A phenylalanine on a strand of the target, a Streptomyces protein containing a peptidoglycan-binding domain, offers its ring to an 88-residue minibinder.

Target sequence: MKTIRLPRVKAAVVTAGLAATLLGGTVVNAPTASAATPTCSKFKKVANGTNSYAWVPASSAGSTACQLTTGNSSTAVSTLQFTLNKCYGPERGNSGWNLGIDITVDGEFGSQTKSALKKVQQALKDSGYYDGAVDGIYGPKTSRAMHHRQYYQSNNRFDSCFRVLA

Starting binder: MKVSEEDIDELIGLTQMLGEEVKKNPNLPSQSMVYLLQKIHEIIEANPELFKELKEKLKKNMGIELKKEKDGISLTFDIDGEKIKVEN

Predicted complex (target, then binder):
Amino acid sequence: MKTIRLPRVKAAVVTAGLAATLLGGTVVNAPTASAATPTCSKFKKVANGTNSYAWVPASSAGSTACQLTTGNSSTAVSTLQFTLNKCYGPERGNSGWNLGIDITVDGEFGSQTKSALKKVQQALKDSGYYDGAVDGIYGPKTSRAMHHRQYYQSNNRFDSCFRVLA
Amino acid sequence: MKVSEEDIDELIGLTQMLGEEVKKNPNLPSQSMVYLLQKIHEIIEANPELFKELKEKLKKNMGIELKKEKDGISLTFDIDGEKIKVEN
């Protein structure tokens, strides 16, 4: 048995990450026609049929139509980074979508996450699944085009990578 | 502090996702794993009655053992017969 000891983080540091998640719900309820896409600040379970589910970034209101970009810090970012590694990296299983992605799952949207996302957006565009900009911004079009790691509901084991929001 | 069922599901979901990352690299320093253990510890300290429920859910759904430690908690992952313990 291997034991990994993690450094203890003061509550202020952890709370800042959690508080940023809560403050990510700053969507102003304005009547303007130009809609601002809310920031993804958490994640949710999305069913795929009766047998499978995936964890997908979501806004504080529970919408998967949200965005993540450079500077964001939350469990939504952790979920995106996990998705990038598991569906587009060496451990993608039988998906055939290995783009060599293996980034840190730290919940911080930095240059590594942006670069990985651009590679995925380009590959999805080349395959006809994505028609938006290759800009490294995780928005509603990207979320609908991307594969997400899904699990069997019966035993919570890995099922496949699948485009659960398409 | 009150903890909803959605809060519990988020902890379970994050534990599931990061558990797969631990399989890849057992020396993973991930801030997400640090956040996860800290959050579980905070919830249990504020709501001691939830420890049994969390322990049972993690074990039943994912085979992950949650334990109280002297000054924190530990999660033990069983990855292909190899046990990996993560503690704060």
């Amino acid at each position: 048995m291997k034991t990994i000891r993690l450094p203890r983080v003061k509550a202020a540091v952890v709370t800042a990450g959690l508080a940023a998640t809560l403050l990510g719900g700053t969507v102003v309820n304005a009547p303007t026609a130009s809609a601002a896409t809310p920031t993804c600040s958490k994640f949710k379970k999305v069913a795929n049929g009766t047998n499978s589910y995936a964890w997908v970034p979501a806004s504080s209101a529970g919408s998967t139509a949200c965005q993540l970009t450079t500077g964001n810090s939350s469990t939504a970012v952790s979920t995106l980074q996990f998705t990038l590694n598991k569906c587009y990296g060496p451990e993608r299983g039988n998906s055939g979508w290995n783009l060599g992605i293996d980034i840190t799952v730290d919940g911080e949207f930095g240059s590594q996450t942006k670069s990985a996302l651009k590679k995925v957006q380009q590959a999805l565009k080349d395959s006809g699944y994505y028609d938006g900009a290759v800009d490294g911004i995780y928005g509603p079009k990207t979320s609908r085009a991307m594969h997400h790691r899904q699990y069997y509901q019966s035993n919570n084991r890995f099922d496949s990578c699948f485009r659960v929001l398409a | 502090m009150k903890v909803s069922e959605e809060d519990i599901d988020e902890l379970i979901g994050l534990t599931q996702m990061l558990g797969e990352e631990v399989k890849k690299n057992p020396n993973l320093p991930s801030q997400s794993m640090v956040y996860l253990l800290q959050k579980i510890h905070e919830i249990i300290e504020a709501n001691p009655e939830l420890f049994k429920e969390l322990k049972e859910k993690l074990k039943k759904n994912m085979g992950i053992e949650l334990k109280k430690e002297k000054d924190g908690i530990s999660l033990t992952f069983d990855i292909d017969g190899e046990k990996i313990k993560v503690e704060n």

That ring is Phe43, and the binder's first helix lies across it and the target's Trp55, Phe82 and Tyr151. The second helix meets the target's Leu6, Pro7 and Val9, while the binder's third strand pairs with the target's N-terminal strand. All structures and effects on binding here are computed, not measured. Each design is made from, and compared with, the best so far, called the working design.

With K85R, the complex is predicted to form about as readily. Arginine, like lysine, rests on the target's Met1 and Thr3 and makes backbone hydrogen bonds with its Lys2 and Ile4. Strand pairing uses main-chain atoms, which may explain the tolerance. Lys85 stays.

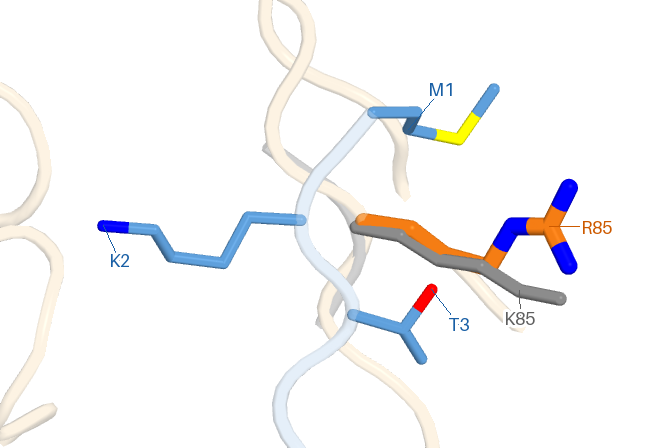
K85R beside the target's Met1, Lys2 and Thr3, with the old side chain gray, the new one orange and target residues blue. Throughout, dashed lines are the polar contacts of just the one model drawn; the text goes by what most predictions agree on, which may be fewer bonds.

In the prediction, V34E appears neutral. Valine on the second helix touches the target's Leu6, Pro7 and Val9, and glutamate keeps Leu6 and Pro7. Its methylene groups may supply enough nonpolar surface while the charge points away. The working design keeps valine.

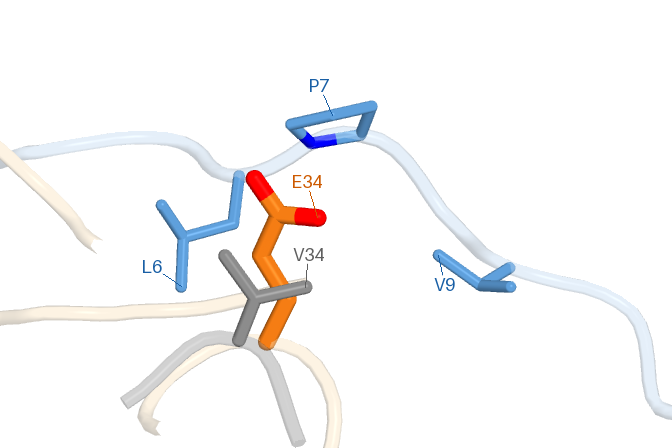
V34E with the target's Leu6, Pro7 and Val9.

Under L14D, interaction with the target is expected to be strongly disfavoured. Leucine on the first helix sits against the target's Phe43, whereas with aspartate the binder cannot be placed reliably at all. A short, charged side chain is probably costly to bury against an aromatic ring. The change is dropped.

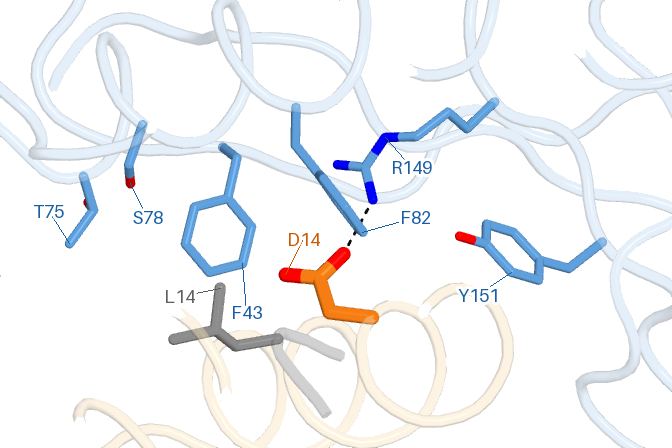
L14D with the target's Phe43, Thr75, Ser78, Phe82, Arg149 and Tyr151.

After I84G, the modelled complex forms much more readily. Isoleucine on the third strand only grazes the target's Lys2 and Ile4, and glycine makes no lasting contact. The binder shifts, bringing its Asp9 onto the target's Trp55 and its Gln31 onto Thr104. The salt bridge to the target's Lys86 passes from the binder's Glu21 to Glu20. Local contacts do not explain the gain, which may come from this repositioning. I84G enters the working design.

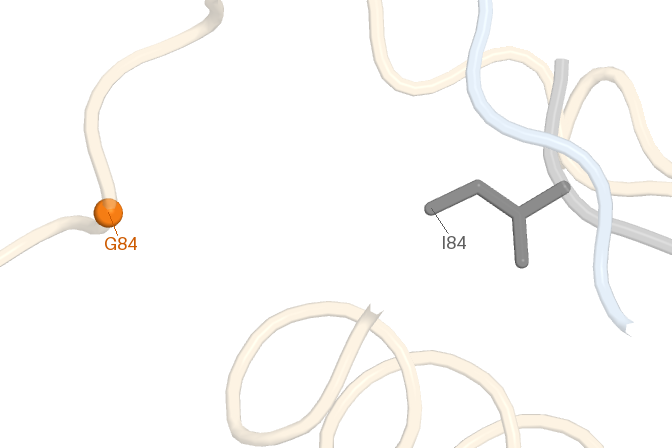
I84G, with the old binder laid onto the new pose and no target residue near enough to draw.

L37E appears to compromise predicted binding severely. Leucine on the second helix lies against the target's Val9, while glutamate meets Leu6 in a shifted pose. The binder's Asp71 gains a salt bridge to the target's Arg5, but its Lys39 leaves Thr75. This nonpolar stretch seems to accept a charge far less easily here than at position 34. Leu37 remains.

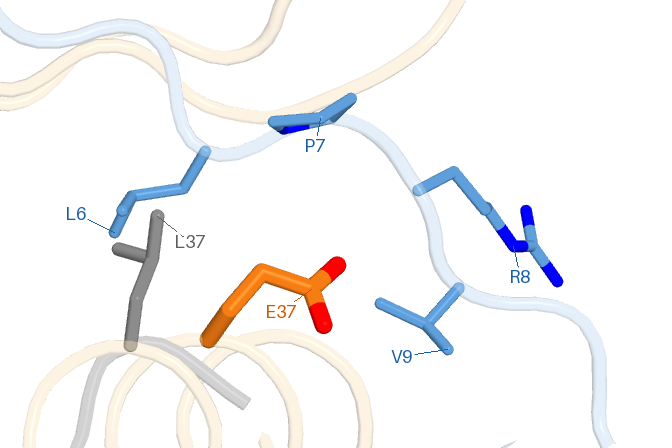
L37E with the target's Leu6, Pro7, Arg8 and Val9, the old binder laid onto the new pose.

With L28S, the interaction is predicted to be favoured. Leucine, in the loop between the first two helices, has no consistent target contact, and serine merely brushes the target's Ile4. As the pose adjusts, the binder's Pro29 and Met33 settle on Ile4 and its Asn27 hydrogen-bonds to the target's Lys2, although Glu20 loses its bridge to Lys86. A smaller, polar residue may let the loop approach the target's strand. L28S is carried forward.

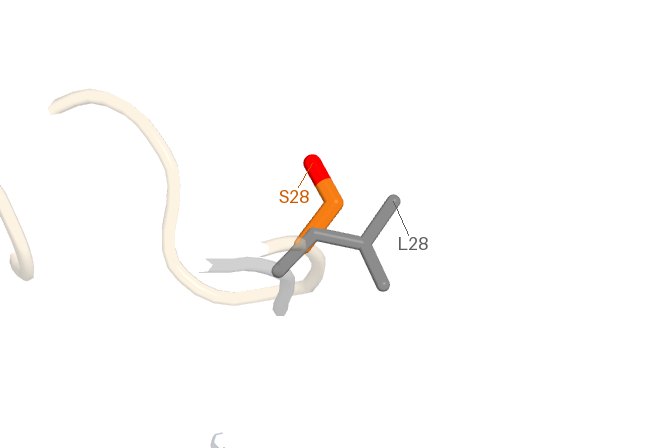
L28S, with the old binder laid onto the new pose and no target residue within drawing range.

Upon V86Y, the computed complex forms about as readily. Valine on the third strand leans on the target's Ile4, but the bulkier tyrosine finds no regular partner. The pose moves, with the binder's Val22 replacing Pro29 and Met33 against Ile4 and its Ile79 replacing Asn27 at Lys2. These exchanges seem to cancel, and Val86 stays.

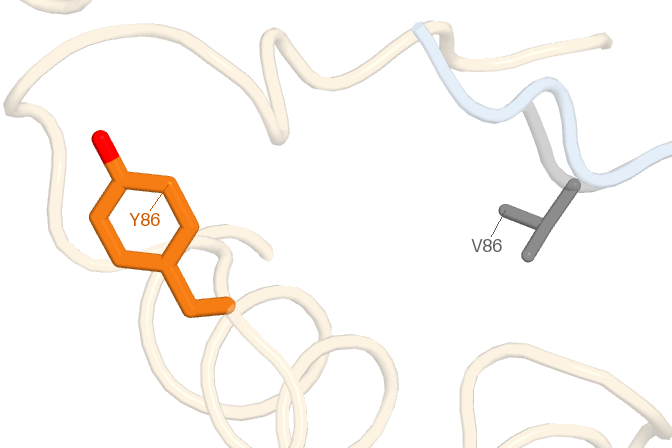
V86Y, with the old binder laid onto the new pose and no target residue close enough to show.

By the prediction, L14A appears to compromise binding heavily. Alanine hardly reaches the target's Phe43, which leucine covers. The binder moves, its Met17 leaves the target's Trp55, and its Tyr35 loses a hydrogen bond to Ser78. Since alanine is uncharged, this position seems to need nonpolar bulk as well as neutrality. Leucine is retained.

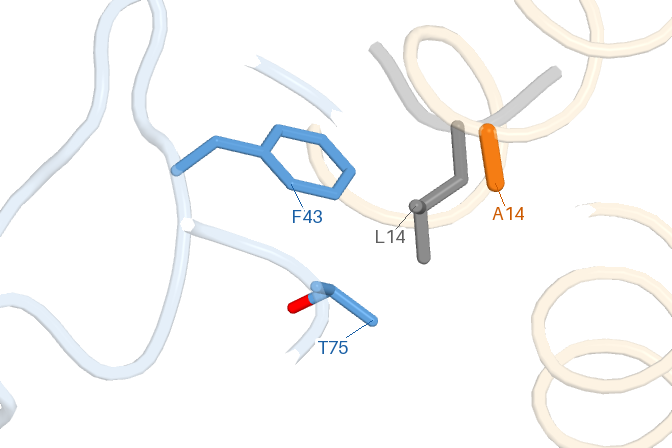
L14A with the target's Phe43 and Thr75.

Under N27K, the interaction is expected to be essentially unaffected. The loop asparagine hydrogen-bonds to the target's Lys2, whereas lysine only skims Lys2 and Ile4. The binder's Gln16 also loses its bond to the backbone of the target's Asn156. Neither bond looks essential, perhaps because water can satisfy the same groups. Asn27 stays.

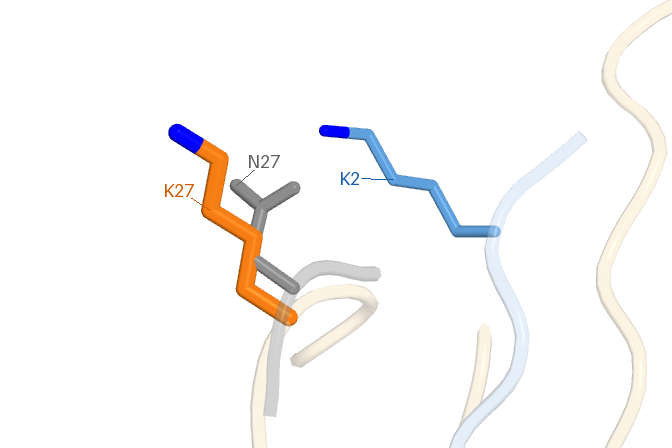
N27K with the target's Lys2.

With E21Q, the complex is predicted to form less readily. Glutamate on the first helix lightly touches the target's Phe82 and Lys86, and glutamine only Phe82. In the shifted pose, the binder's Met17 leaves the target's Trp55 and Thr79 for Arg149, and its Glu20 trades a salt bridge with Arg149 for one with Lys86. A negative charge near Lys86 may help align the helix even without close pairing. Glu21 is kept.

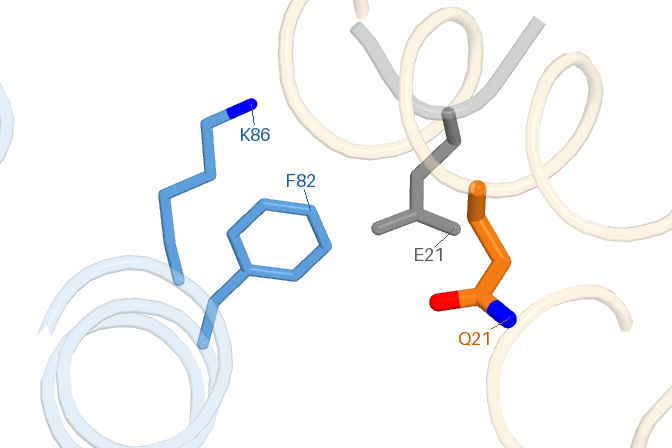
E21Q with the target's Phe82 and Lys86.

Together, E45Q/G84I appear to boost predicted binding. Position 45, on the second helix, has no stable target contact as either residue. The restored isoleucine packs against the target's Lys2 and Ile4, where glycine only grazed Met1 and Lys2. The binder's Leu14 also reaches the target's Thr75, and its Val86 moves from Ile4 to Leu6. Neither change can be credited alone. Because removing this isoleucine helped earlier, its value may depend on the surrounding sequence and pose. Both changes join the working design.

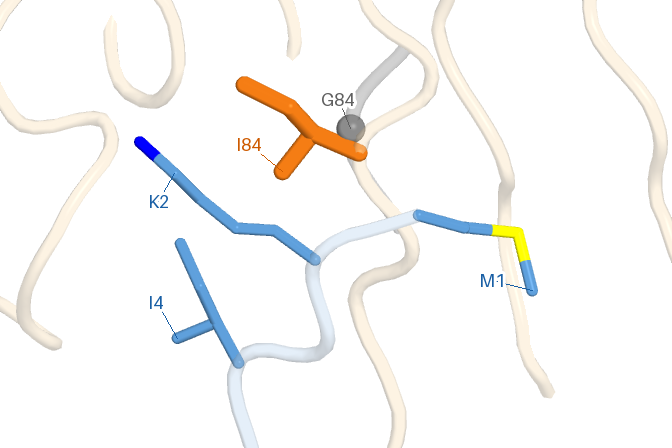
G84I with the target's Met1, Lys2 and Ile4.

With Q31A, the modelled interaction is about equally favourable. Glutamine and alanine, early in the second helix, both make only glancing contact with the target's Thr104 and Val105. The longer side chain apparently adds little, and the working design is unchanged.

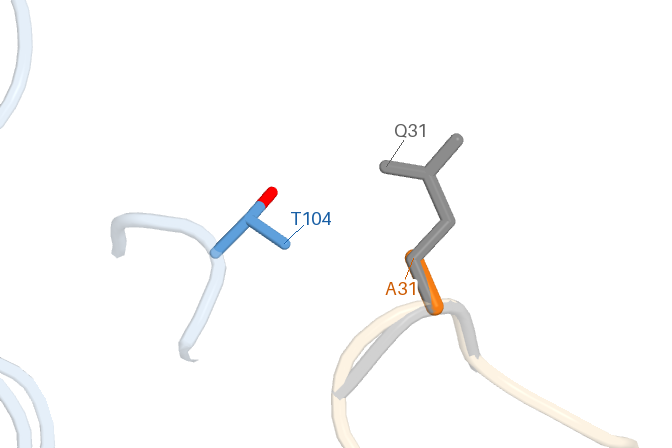
Q31A with the target's Thr104.

Upon D71P, the complex is expected to form about as readily. The loop aspartate hydrogen-bonds through its backbone to the target's Arg8, and proline packs against that arginine instead. The binder's Glu20 and Lys23 gain the target's Phe158, while its Leu14 loses Thr75. The trade looks even, so Asp71 remains.

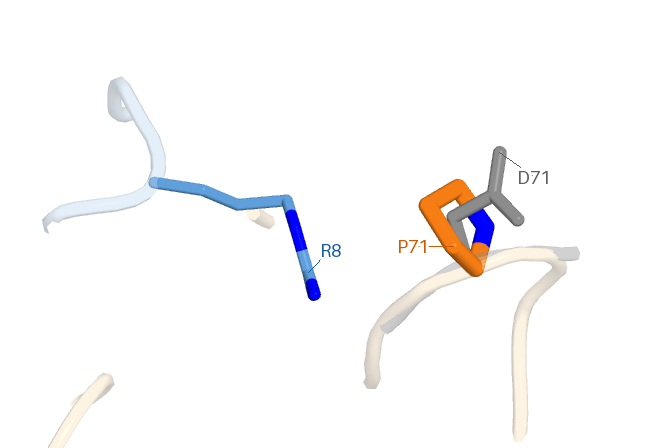
D71P with the target's Arg8.

L14F/Q38F appears to weaken predicted binding sharply. Phe14 keeps leucine's contacts with the target's Phe43 and Thr75 and adds Ser78 and Phe82. On the second helix, Phe38 loses glutamine's faint contact with the target's Arg8 and Val9. The binder's Asp9 also leaves the target's Trp55, its Glu10 stops hydrogen-bonding to Thr75, and its Val34 leaves Pro7. A ring at 14 may crowd its neighbours, but either change could be responsible. Both are discarded.

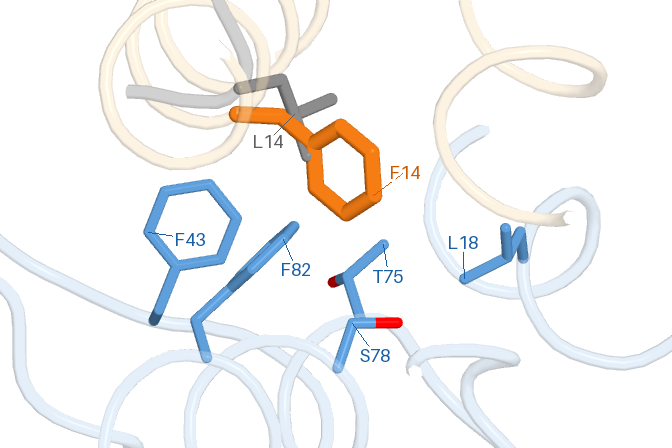
L14F with the target's Leu18, Phe43, Thr75, Ser78 and Phe82.

Under V34P, the interaction is predicted to be much the same. Proline touches the target's Leu6 and Pro7 just as valine does. The binder's Gln31 gains a hydrogen bond to the target's Thr104, while its Leu14 loses Thr75. As glutamate also suggested, this position seems permissive. Val34 stays.

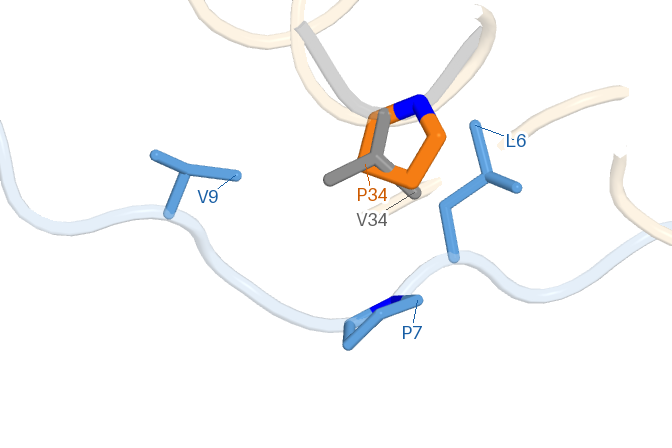
V34P with the target's Leu6, Pro7 and Val9.

The best design overall is the one reached with E45Q/G84I. Position 84 is isoleucine again, so it differs from the start only by L28S/E45Q. Its interface is modelled with confidence, and its predicted binding is far better than the starting binder's.

Final binder: MKVSEEDIDELIGLTQMLGEEVKKNPNSPSQSMVYLLQKIHEIIQANPELFKELKEKLKKNMGIELKKEKDGISLTFDIDGEKIKVEN

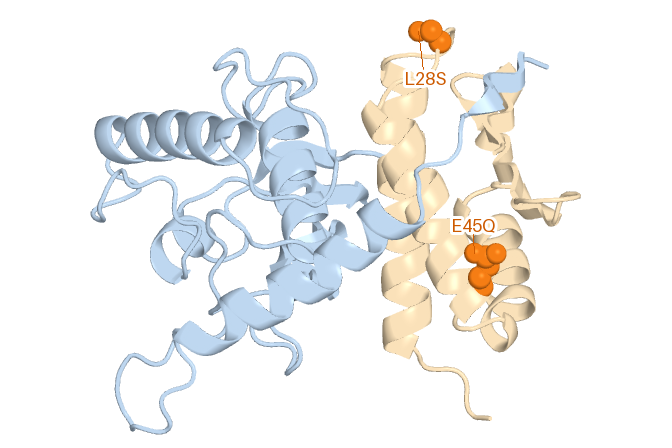
The whole final complex, with the target pale blue, the binder pale orange and side chains that differ from the start as orange spheres.

For this target, the predictions favour a helix with a medium-sized aliphatic side chain at binder position 14, covering the target's Phe43. Beside it, the binder's Met17 lies on Phe43 and Phe82, its Gln16 hydrogen-bonds to Tyr53 and Trp55, and its Glu20 to Tyr151, though these binder residues were never varied. An acid is preferred at binder position 21, near the target's Lys86.

At the target's N-terminal end, the predictions favour leucine at binder position 37 against Leu6, and serine over leucine in the loop at 28. Binder residues 83 to 87 pair with the target's strand throughout that region, and positions 85 and 86 tolerate the substitutions tried, as do 27, 31, 34 and 71 elsewhere. The preference at 84 seems to depend on context. The changes to avoid are aspartate or alanine at 14, glutamate at 37, loss of the charge at 21, and phenylalanines at 14 and 38 together.